# Substitutions in a nanobody against a primase C-terminal 2 domain-containing protein

The target is a primase C-terminal 2 domain-containing protein from Bacteroidota, possibly just one domain of it.

Target sequence: MTFSEFQDSLQNDQPPAGLSDALRALWYAGKDDWDRSHDVAQDIHTPDGSWIHAYLHRWEGDDWNANYWYRRAGRTMPKTSLKEEWKQITETILSI

Starting nanobody: QVQLQESGGGLVQPGGSLRLSCAASGSLFERSTMGWYRQVPGKERELVATITFIDVAKFADSARGRFTISRGNAKNTVYLQMNNLKPEDTAVYYCWSKRRVGGIIETWGQGTQVTVSS

This is the structural model for those sequences.
Amino acid sequence: MTFSEFQDSLQNDQPPAGLSDALRALWYAGKDDWDRSHDVAQDIHTPDGSWIHAYLHRWEGDDWNANYWYRRAGRTMPKTSLKEEWKQITETILSI
Amino acid sequence: QVQLQESGGGLVQPGGSLRLSCAASGSLFERSTMGWYRQVPGKERELVATITFIDVAKFADSARGRFTISRGNAKNTVYLQMNNLKPEDTAVYYCWSKRRVGGIIETWGQGTQVTVSS
């Protein structure tokens, strides 16, 4: 699945079938559904899960918690916009 | 603090077009879903269109195909382009925003009148 296909799927009311948990969390984030995105992401016990979890806390302005999860992902909080980071995470996970 | 300021309302003939603008203050714009609601006197406000900060747009059935919504990030402004206007589009149009800061915070503009009449 390409980034453009993933991005186009946000026009639908339901996520595409067969998305990984990480992509499903990002899909809900793209729909502005923070609660569902967080529910999915918090159960992903990988660096990618930690990255999405950090992103969601940065989104809500909880920088303390965001920094904790960025460190667990092996990253630092970016200076880019929330939109730019959402794209970066999504493209990174799709390339794997 | 967040403030929303609408402009672009007015009187237009059926079949005409109007472009509404909503300027948002501060950093709200970068992390907010923005949109437009409208209200006819005696009725509840109804959704017209929304756009997320990643540019995902959603439209009410009555607006789909006639209206478009866009974000001008450099000006912290959201636009509603309304084409092929009909008398039933006559309403007060409110800019609206939603952001998450621990919980959900909604902000409303003061409204701008759109009147579609011959």
């Amino acid at each position: 699945m390409t980034f453009s296909e993933f991005q186009d799927s946000l026009q639908n009311d339901q996520p595409p079938a067969g998305l990984s948990d990480a992509l499903r969390a990002l899909w809900y984030a793209g729909k502005d559904d923070w609660d569902r995105s967080h529910d999915v992401a918090q159960d992903i016990h990988t660096p990618d899960g930690s990255w999405i979890h950090a992103y969601l806390h940065r989104w809500e302005g909880d920088d303390w918690n965001a920094n904790y999860w960025y460190r667990r992902a092996g990253r630092t909080m970016p200076k880019t916009s929330l939109k730019e980071e959402w794209k970066q995470i999504t493209e990174t996970i799709l390339s794997i | 603090q967040v403030q929303l300021q609408e402009s672009g309302g007015g009187l237009v003939q059926p079949g005409g077009s109007l472009r509404l603008s909503c300027a948002a203050s501060g950093s709200l714009f970068e992390r907010s879903t923005m949109g437009w609601y409208r209200q006819v006197p005696g009725k509840e406000r109804e959704l017209v269109a929304t756009i997320t900060f990643i540019d995902v747009a959603k439209f009410a059935d009555s607006a789909r195909g006639r209206f478009t919504i866009s974000r001008g990030n450099a000006k912290n402004t959201v636009y509603l382009q309304m084409n092929n206007l009909k008398p039933e589009d006559t309403a007060v149009y409110y800019c609206w925003s939603k952001r998450r800061v621990g919980g959900i915070i909604e902000t409303w503009g003061q409204g701008t009148q759109v009147t579609v009449s011959s």

The site is mostly helical. It offers hydrophobic residues (L10, W34, W59, L82, W86), acidic ones (D32, D35, E60) and the basic K83. The nanobody, numbered sequentially along its chain, reaches it with all three binding loops, CDR1 to CDR3.

All structures and binding outcomes here are computed, not measured. Each design is built on, and compared with, the best one so far, called the baseline.

## V101Y

The predicted verdict on V101Y is an equivalent binder. In CDR3, valine only grazes target E60, while tyrosine rests against target G61. The added contact brings no clear benefit, and the baseline stays.

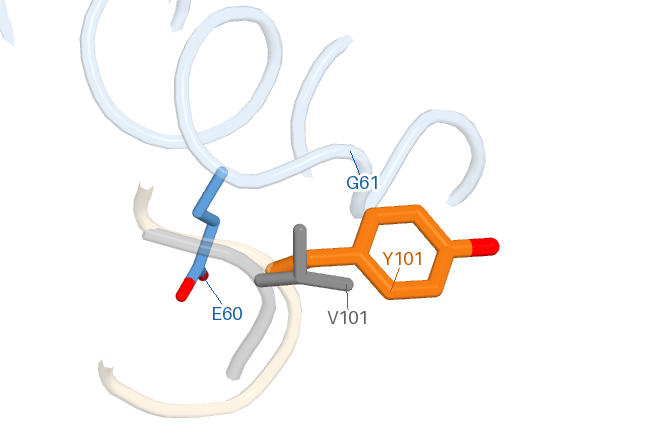
V101Y near target E60 and G61, with the old side chain gray, the new one orange and target residues blue. Each close-up shows one of several predicted models, with close polar atoms joined by dashes; some don't hold up in repeat predictions, and the text doesn't count them.

## I54P and V101S

Predicted affinity after I54P and V101S is sharply reduced. I54 in CDR2 lies against target G30, K83 and W86, but the variant cannot be placed reliably. Proline may distort the loop, though the serine's share is unknown. Neither is kept.

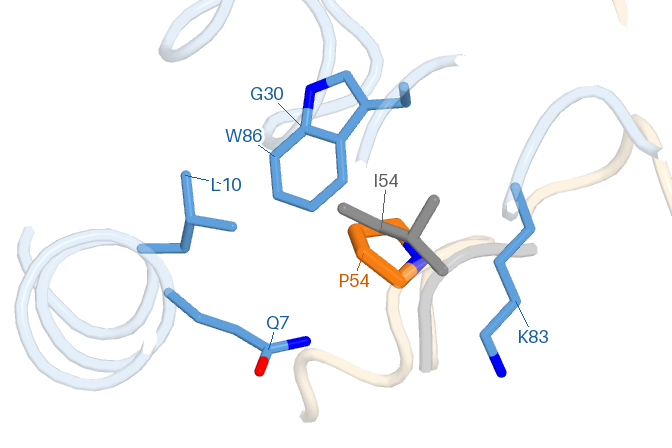
I54P with target Q7, L10, G30, K83 and W86.

## G102H

With G102H, modelled binding stays put. Glycine and histidine alike only brush target E60, suggesting that this CDR3 position lies at the rim. The baseline keeps glycine.

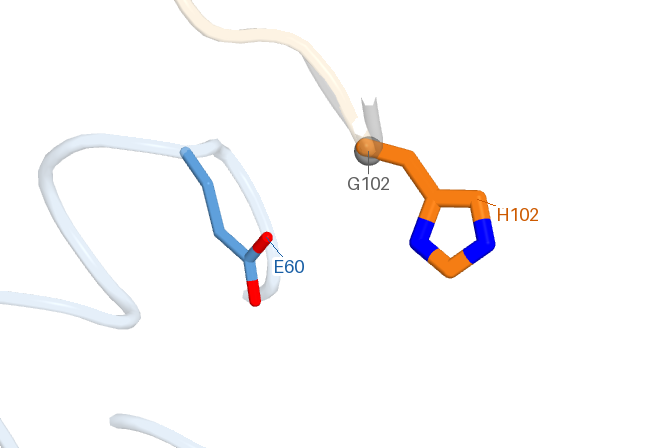
G102H beside target E60.

## I54L and R100W

In silico, I54L with R100W looks like a downgrade. Leucine keeps isoleucine's partners. In CDR3, tryptophan still meets target W34 and E60 and hydrogen-bonds to the latter, but loses arginine's salt bridge to target D35. That loss may matter, though the two substitutions cannot be separated here. Both are dropped.

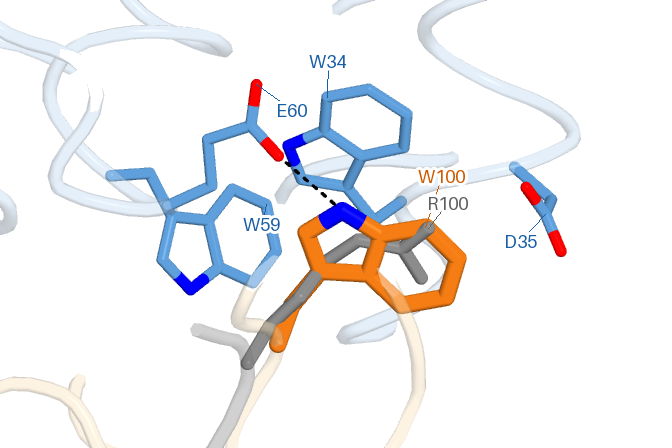
R100W with target W34, D35, W59 and E60.

## D55I

Think of D55I as a large predicted downgrade. This CDR2 aspartate forms a salt bridge with target K83. Isoleucine still touches the lysine but cannot balance its charge, which probably explains the cost. Aspartate stays.

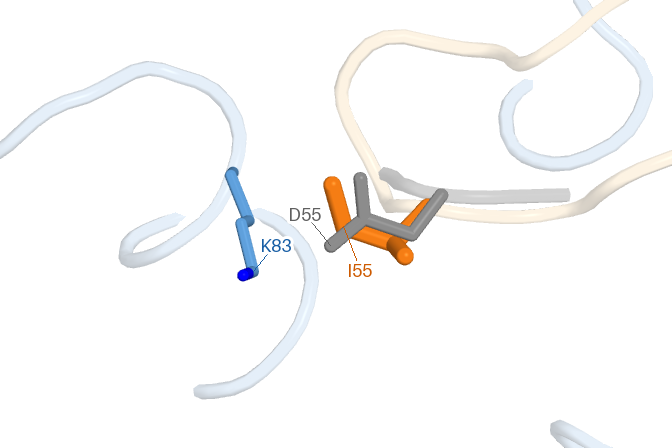
D55I beside target K83.

## G102R

For G102R, the computed verdict is an equivalent binder. Where glycine skims target E60, arginine reaches target D62 and forms a salt bridge. Exposed ion pairs often gain little because water competes for both charges, which may apply here. The baseline is unchanged.

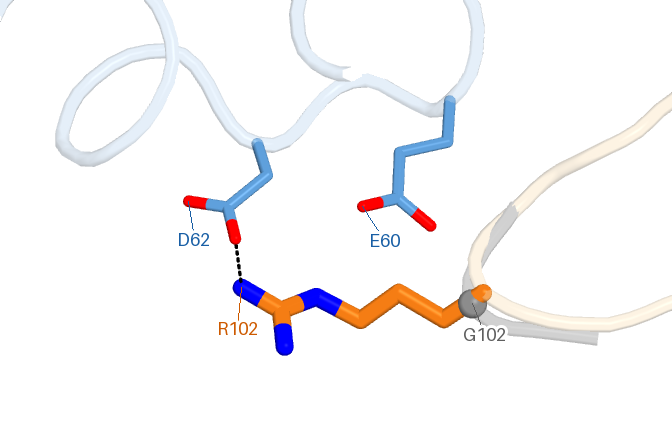
G102R with target E60 and D62.

## R31I and F53P

Expected affinity after R31I and F53P is reduced. In CDR1, isoleucine preserves arginine's contact with target L82 and hydrogen-bonds to target W59 through its own backbone. In CDR2, phenylalanine lies against target W59, L82 and K83, whereas proline hardly reaches the patch.

New contacts from binder T52 to target D32 and binder D55 to target K83 do not compensate. Lost hydrophobic packing is a plausible cause, but neither substitution is isolated, and neither is kept.

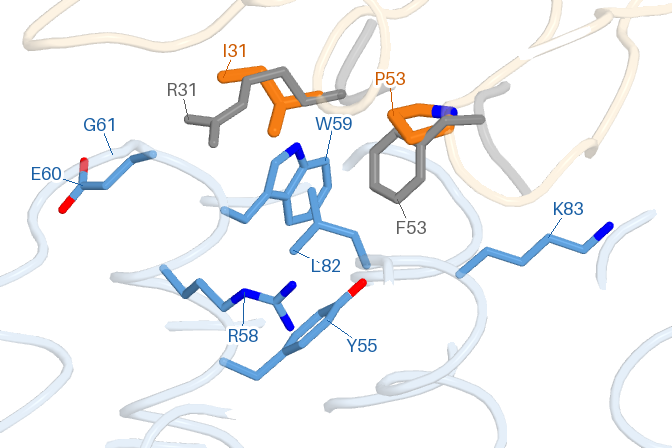
R31I and F53P with target Y55, R58, W59, E60, G61, L82 and K83.

## R100I

With R100I, predicted binding goes down. Isoleucine contacts target W34, W59 and E60 but gives up the salt bridge to D35. A purely hydrophobic side chain seems a poor match for this partly acidic surface, so arginine stays.

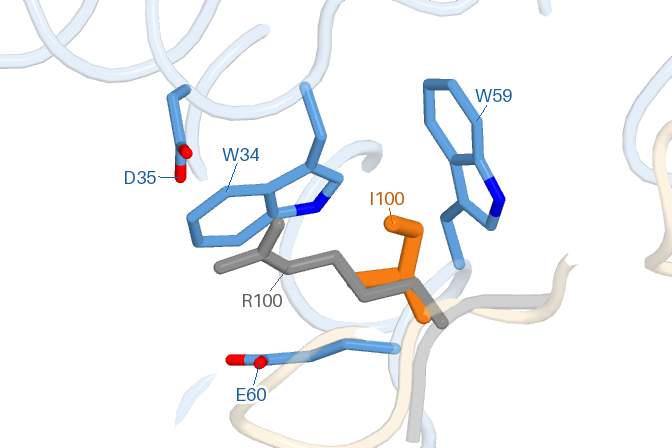
R100I with target W34, D35, W59 and E60.

## E30G and A57I

Modelled together, E30G and A57I look like an upgrade. Binder position 30, in CDR1, trades a faint touch on target S81 for one on L82. Position 57, in CDR2, grazes target Q11 before and after. These contacts do not explain the gain or assign it to either substitution. Both enter the baseline.

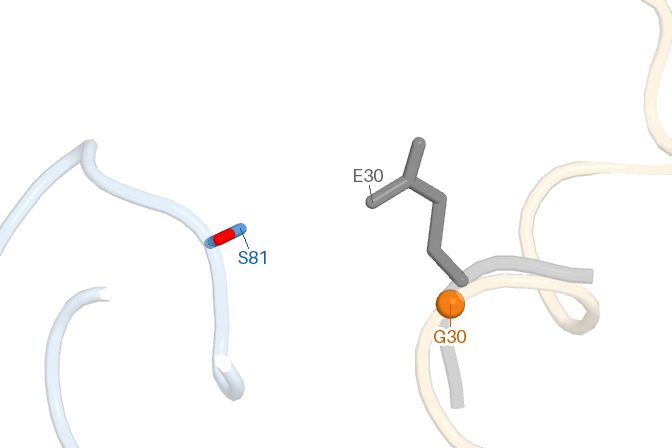
E30G beside target S81.

## G30L

Think of G30L as a predicted downgrade. The binder's glycine lightly touches target L82, while leucine finds no lasting partner. Glycine may allow a backbone shape that suits CDR1, and it is retained.

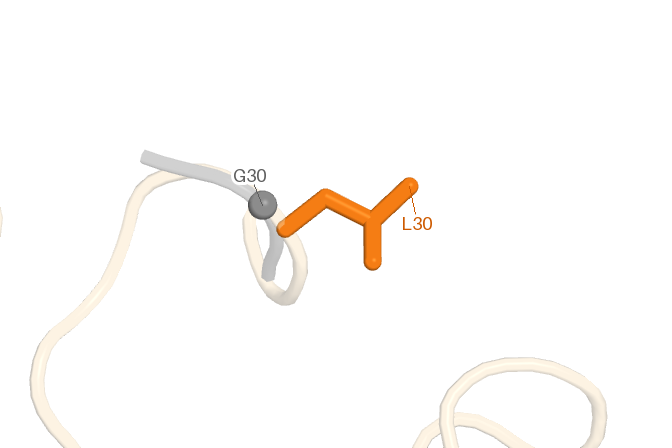
G30L, with no target residue close enough to draw.

## D55W

The predicted verdict on D55W is a badly impaired binder. Tryptophan scarcely reaches target K83, and the salt bridge is gone. A second uncharged replacement failing strengthens the inference that the charge matters. D55 stays.

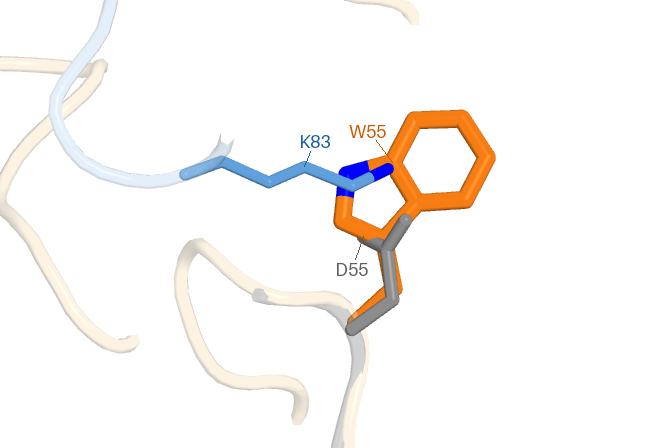
D55W beside target K83.

## G30Y and I54V

Computed affinity after G30Y and I54V is reduced. Tyrosine loses glycine's light touch on target L82 and settles nowhere else on the target. Valine keeps isoleucine's contacts with target G30, K83 and W86. The result echoes G30L, though the smaller valine could also contribute. Both are discarded.

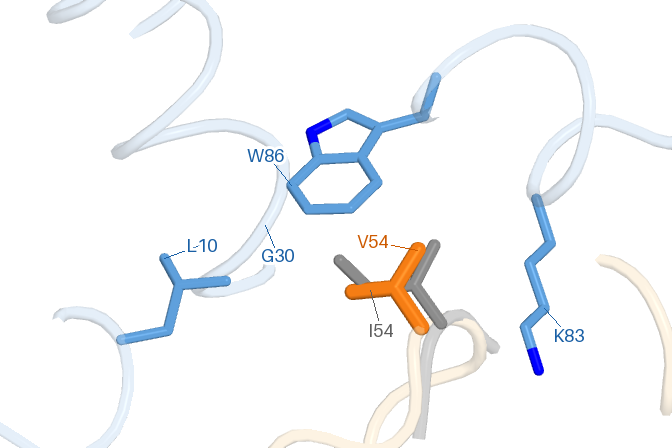
I54V with target L10, G30, K83 and W86.

## R100H

With R100H, expected binding holds steady. Histidine loses the salt bridge to target D35 but keeps W34, adds W59 and hydrogen-bonds to D32, including its backbone. These polar contacts apparently stand in for the ion pair, which isoleucine's side chain could not do. With no clear gain, arginine remains.

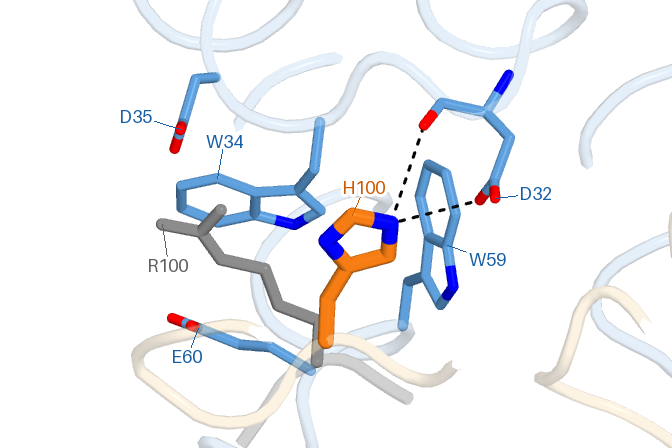
R100H with target D32, W34, D35, W59 and E60.

## R100E and V101I

In silico, R100E with V101I looks like a severe downgrade. No dependable complex emerges, so the new contacts are unknown. Glutamate replaces the partner of target D35 with a like charge, making repulsion a likelier cause than the mild change at peripheral position 101. Neither carries forward.

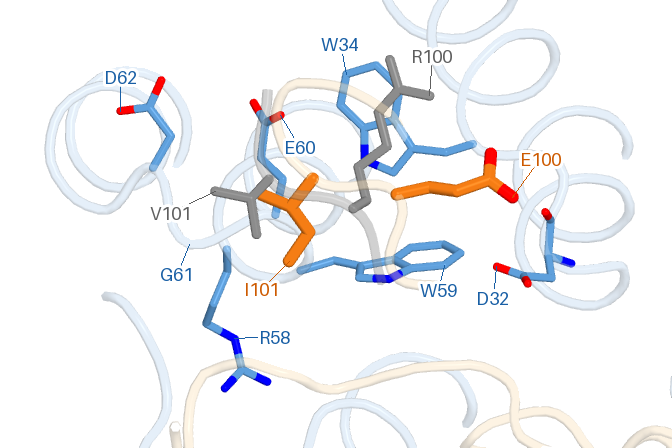
R100E and V101I laid onto the earlier design's pose, with target D32, W34, R58, W59, E60, G61 and D62.

## D55L and R100K

Think of D55L with R100K as a large predicted loss. Again the binding pose is uncertain. Lysine preserves arginine's charge, while leucine removes the acidic partner of target K83. Earlier results at position 55 suggest that this alone could suffice, but lysine is untested by itself. The baseline stands.

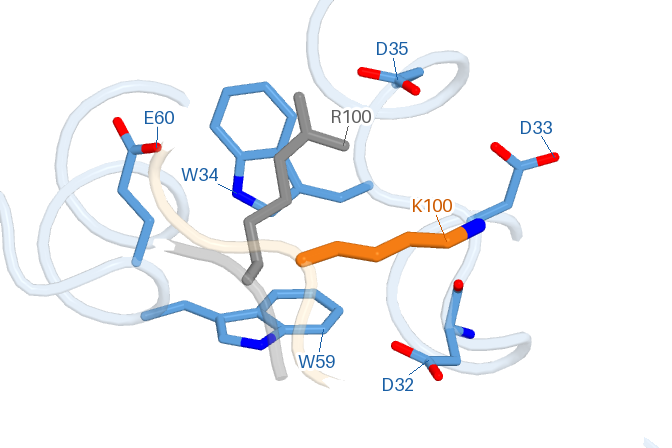
R100K laid onto the earlier design's pose, with target D32, D33, W34, D35, W59 and E60.

## F53L

For F53L, the computed verdict is an improved binder. Leucine keeps phenylalanine's contacts with target W59 and L82, and binder T52 gains a hydrogen bond to the backbone of target G30. The smaller side chain may let CDR2 settle more closely while still covering the hydrophobic patch. F53L joins the baseline.

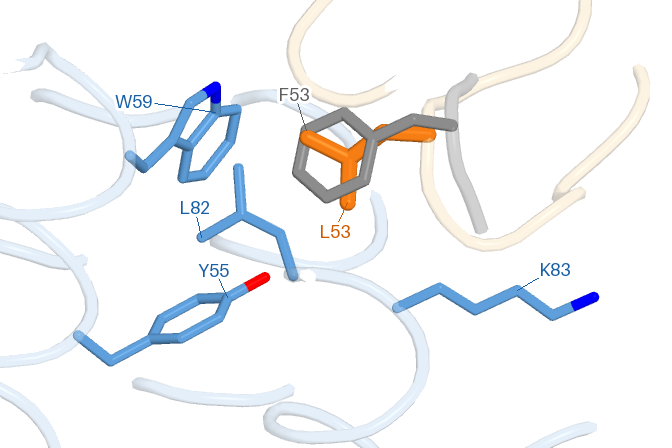
F53L with target Y55, W59, L82 and K83.

## I54L and V56A

Predicted affinity after I54L and V56A is improved. L54 keeps target G30 and W86 but releases K83, and A56 still meets target L10, as valine did. Nearby, binder L53 exchanges target W59 for K83, and binder T52 gains contacts with target K31 and D32.

CDR2 appears to reseat itself, though neither substitution can take sole credit. The result also hints that tryptophan was the liability in the earlier I54L and R100W pair, albeit on a different baseline. Both I54L and V56A are kept.

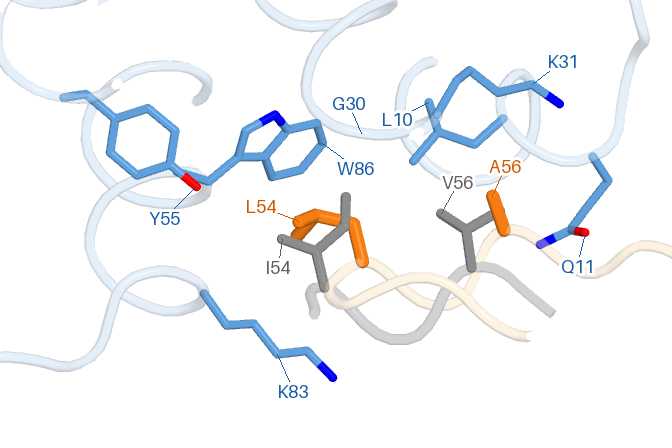
I54L and V56A with target L10, Q11, G30, K31, Y55, K83 and W86.

## The resulting design

The best design carries E30G, F53L, I54L, V56A and A57I. It is predicted to bind far better than the starting nanobody, with a confidently modelled interface.

Final sequence: QVQLQESGGGLVQPGGSLRLSCAASGSLFGRSTMGWYRQVPGKERELVATITLLDAIKFADSARGRFTISRGNAKNTVYLQMNNLKPEDTAVYYCWSKRRVGGIIETWGQGTQVTVSS

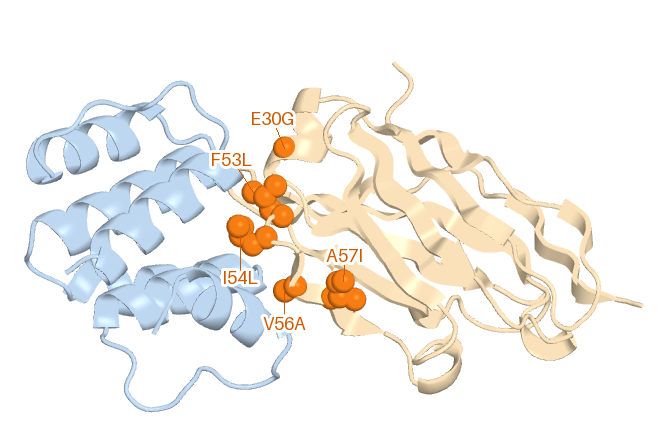
The final complex, with the target pale blue, the binder pale orange and side chains that differ from the start as orange spheres.

## What this target wants from a binder

The predictions favor a compact, largely hydrophobic CDR2: leucine at 53 against target L82 and K83, leucine at 54 against target G30 and W86, and alanine at 56 against target L10. The clearest preference is for aspartate at 55, paired with target K83. Binder T52 hydrogen-bonds to the backbone of target G30, while binder D55 and I57 use their own backbones to bond to target Q11.

The acidic patch favors polar, hydrogen-donating partners. Binder R100 lies against target W34 and pairs with D35 and E60, and histidine there does about as well. Binder K98 and T33 engage target D32, although neither was varied. In CDR1, R31 holds target W59 and L82, and glycine is favored over leucine at position 30.

The predictions argue against hydrophobic replacements for binder D55 or R100 and, less firmly because they came in pairs, against proline at 53 or 54 and an acid at 100. Extra contacts from positions 101 and 102 bring no clear predicted gain.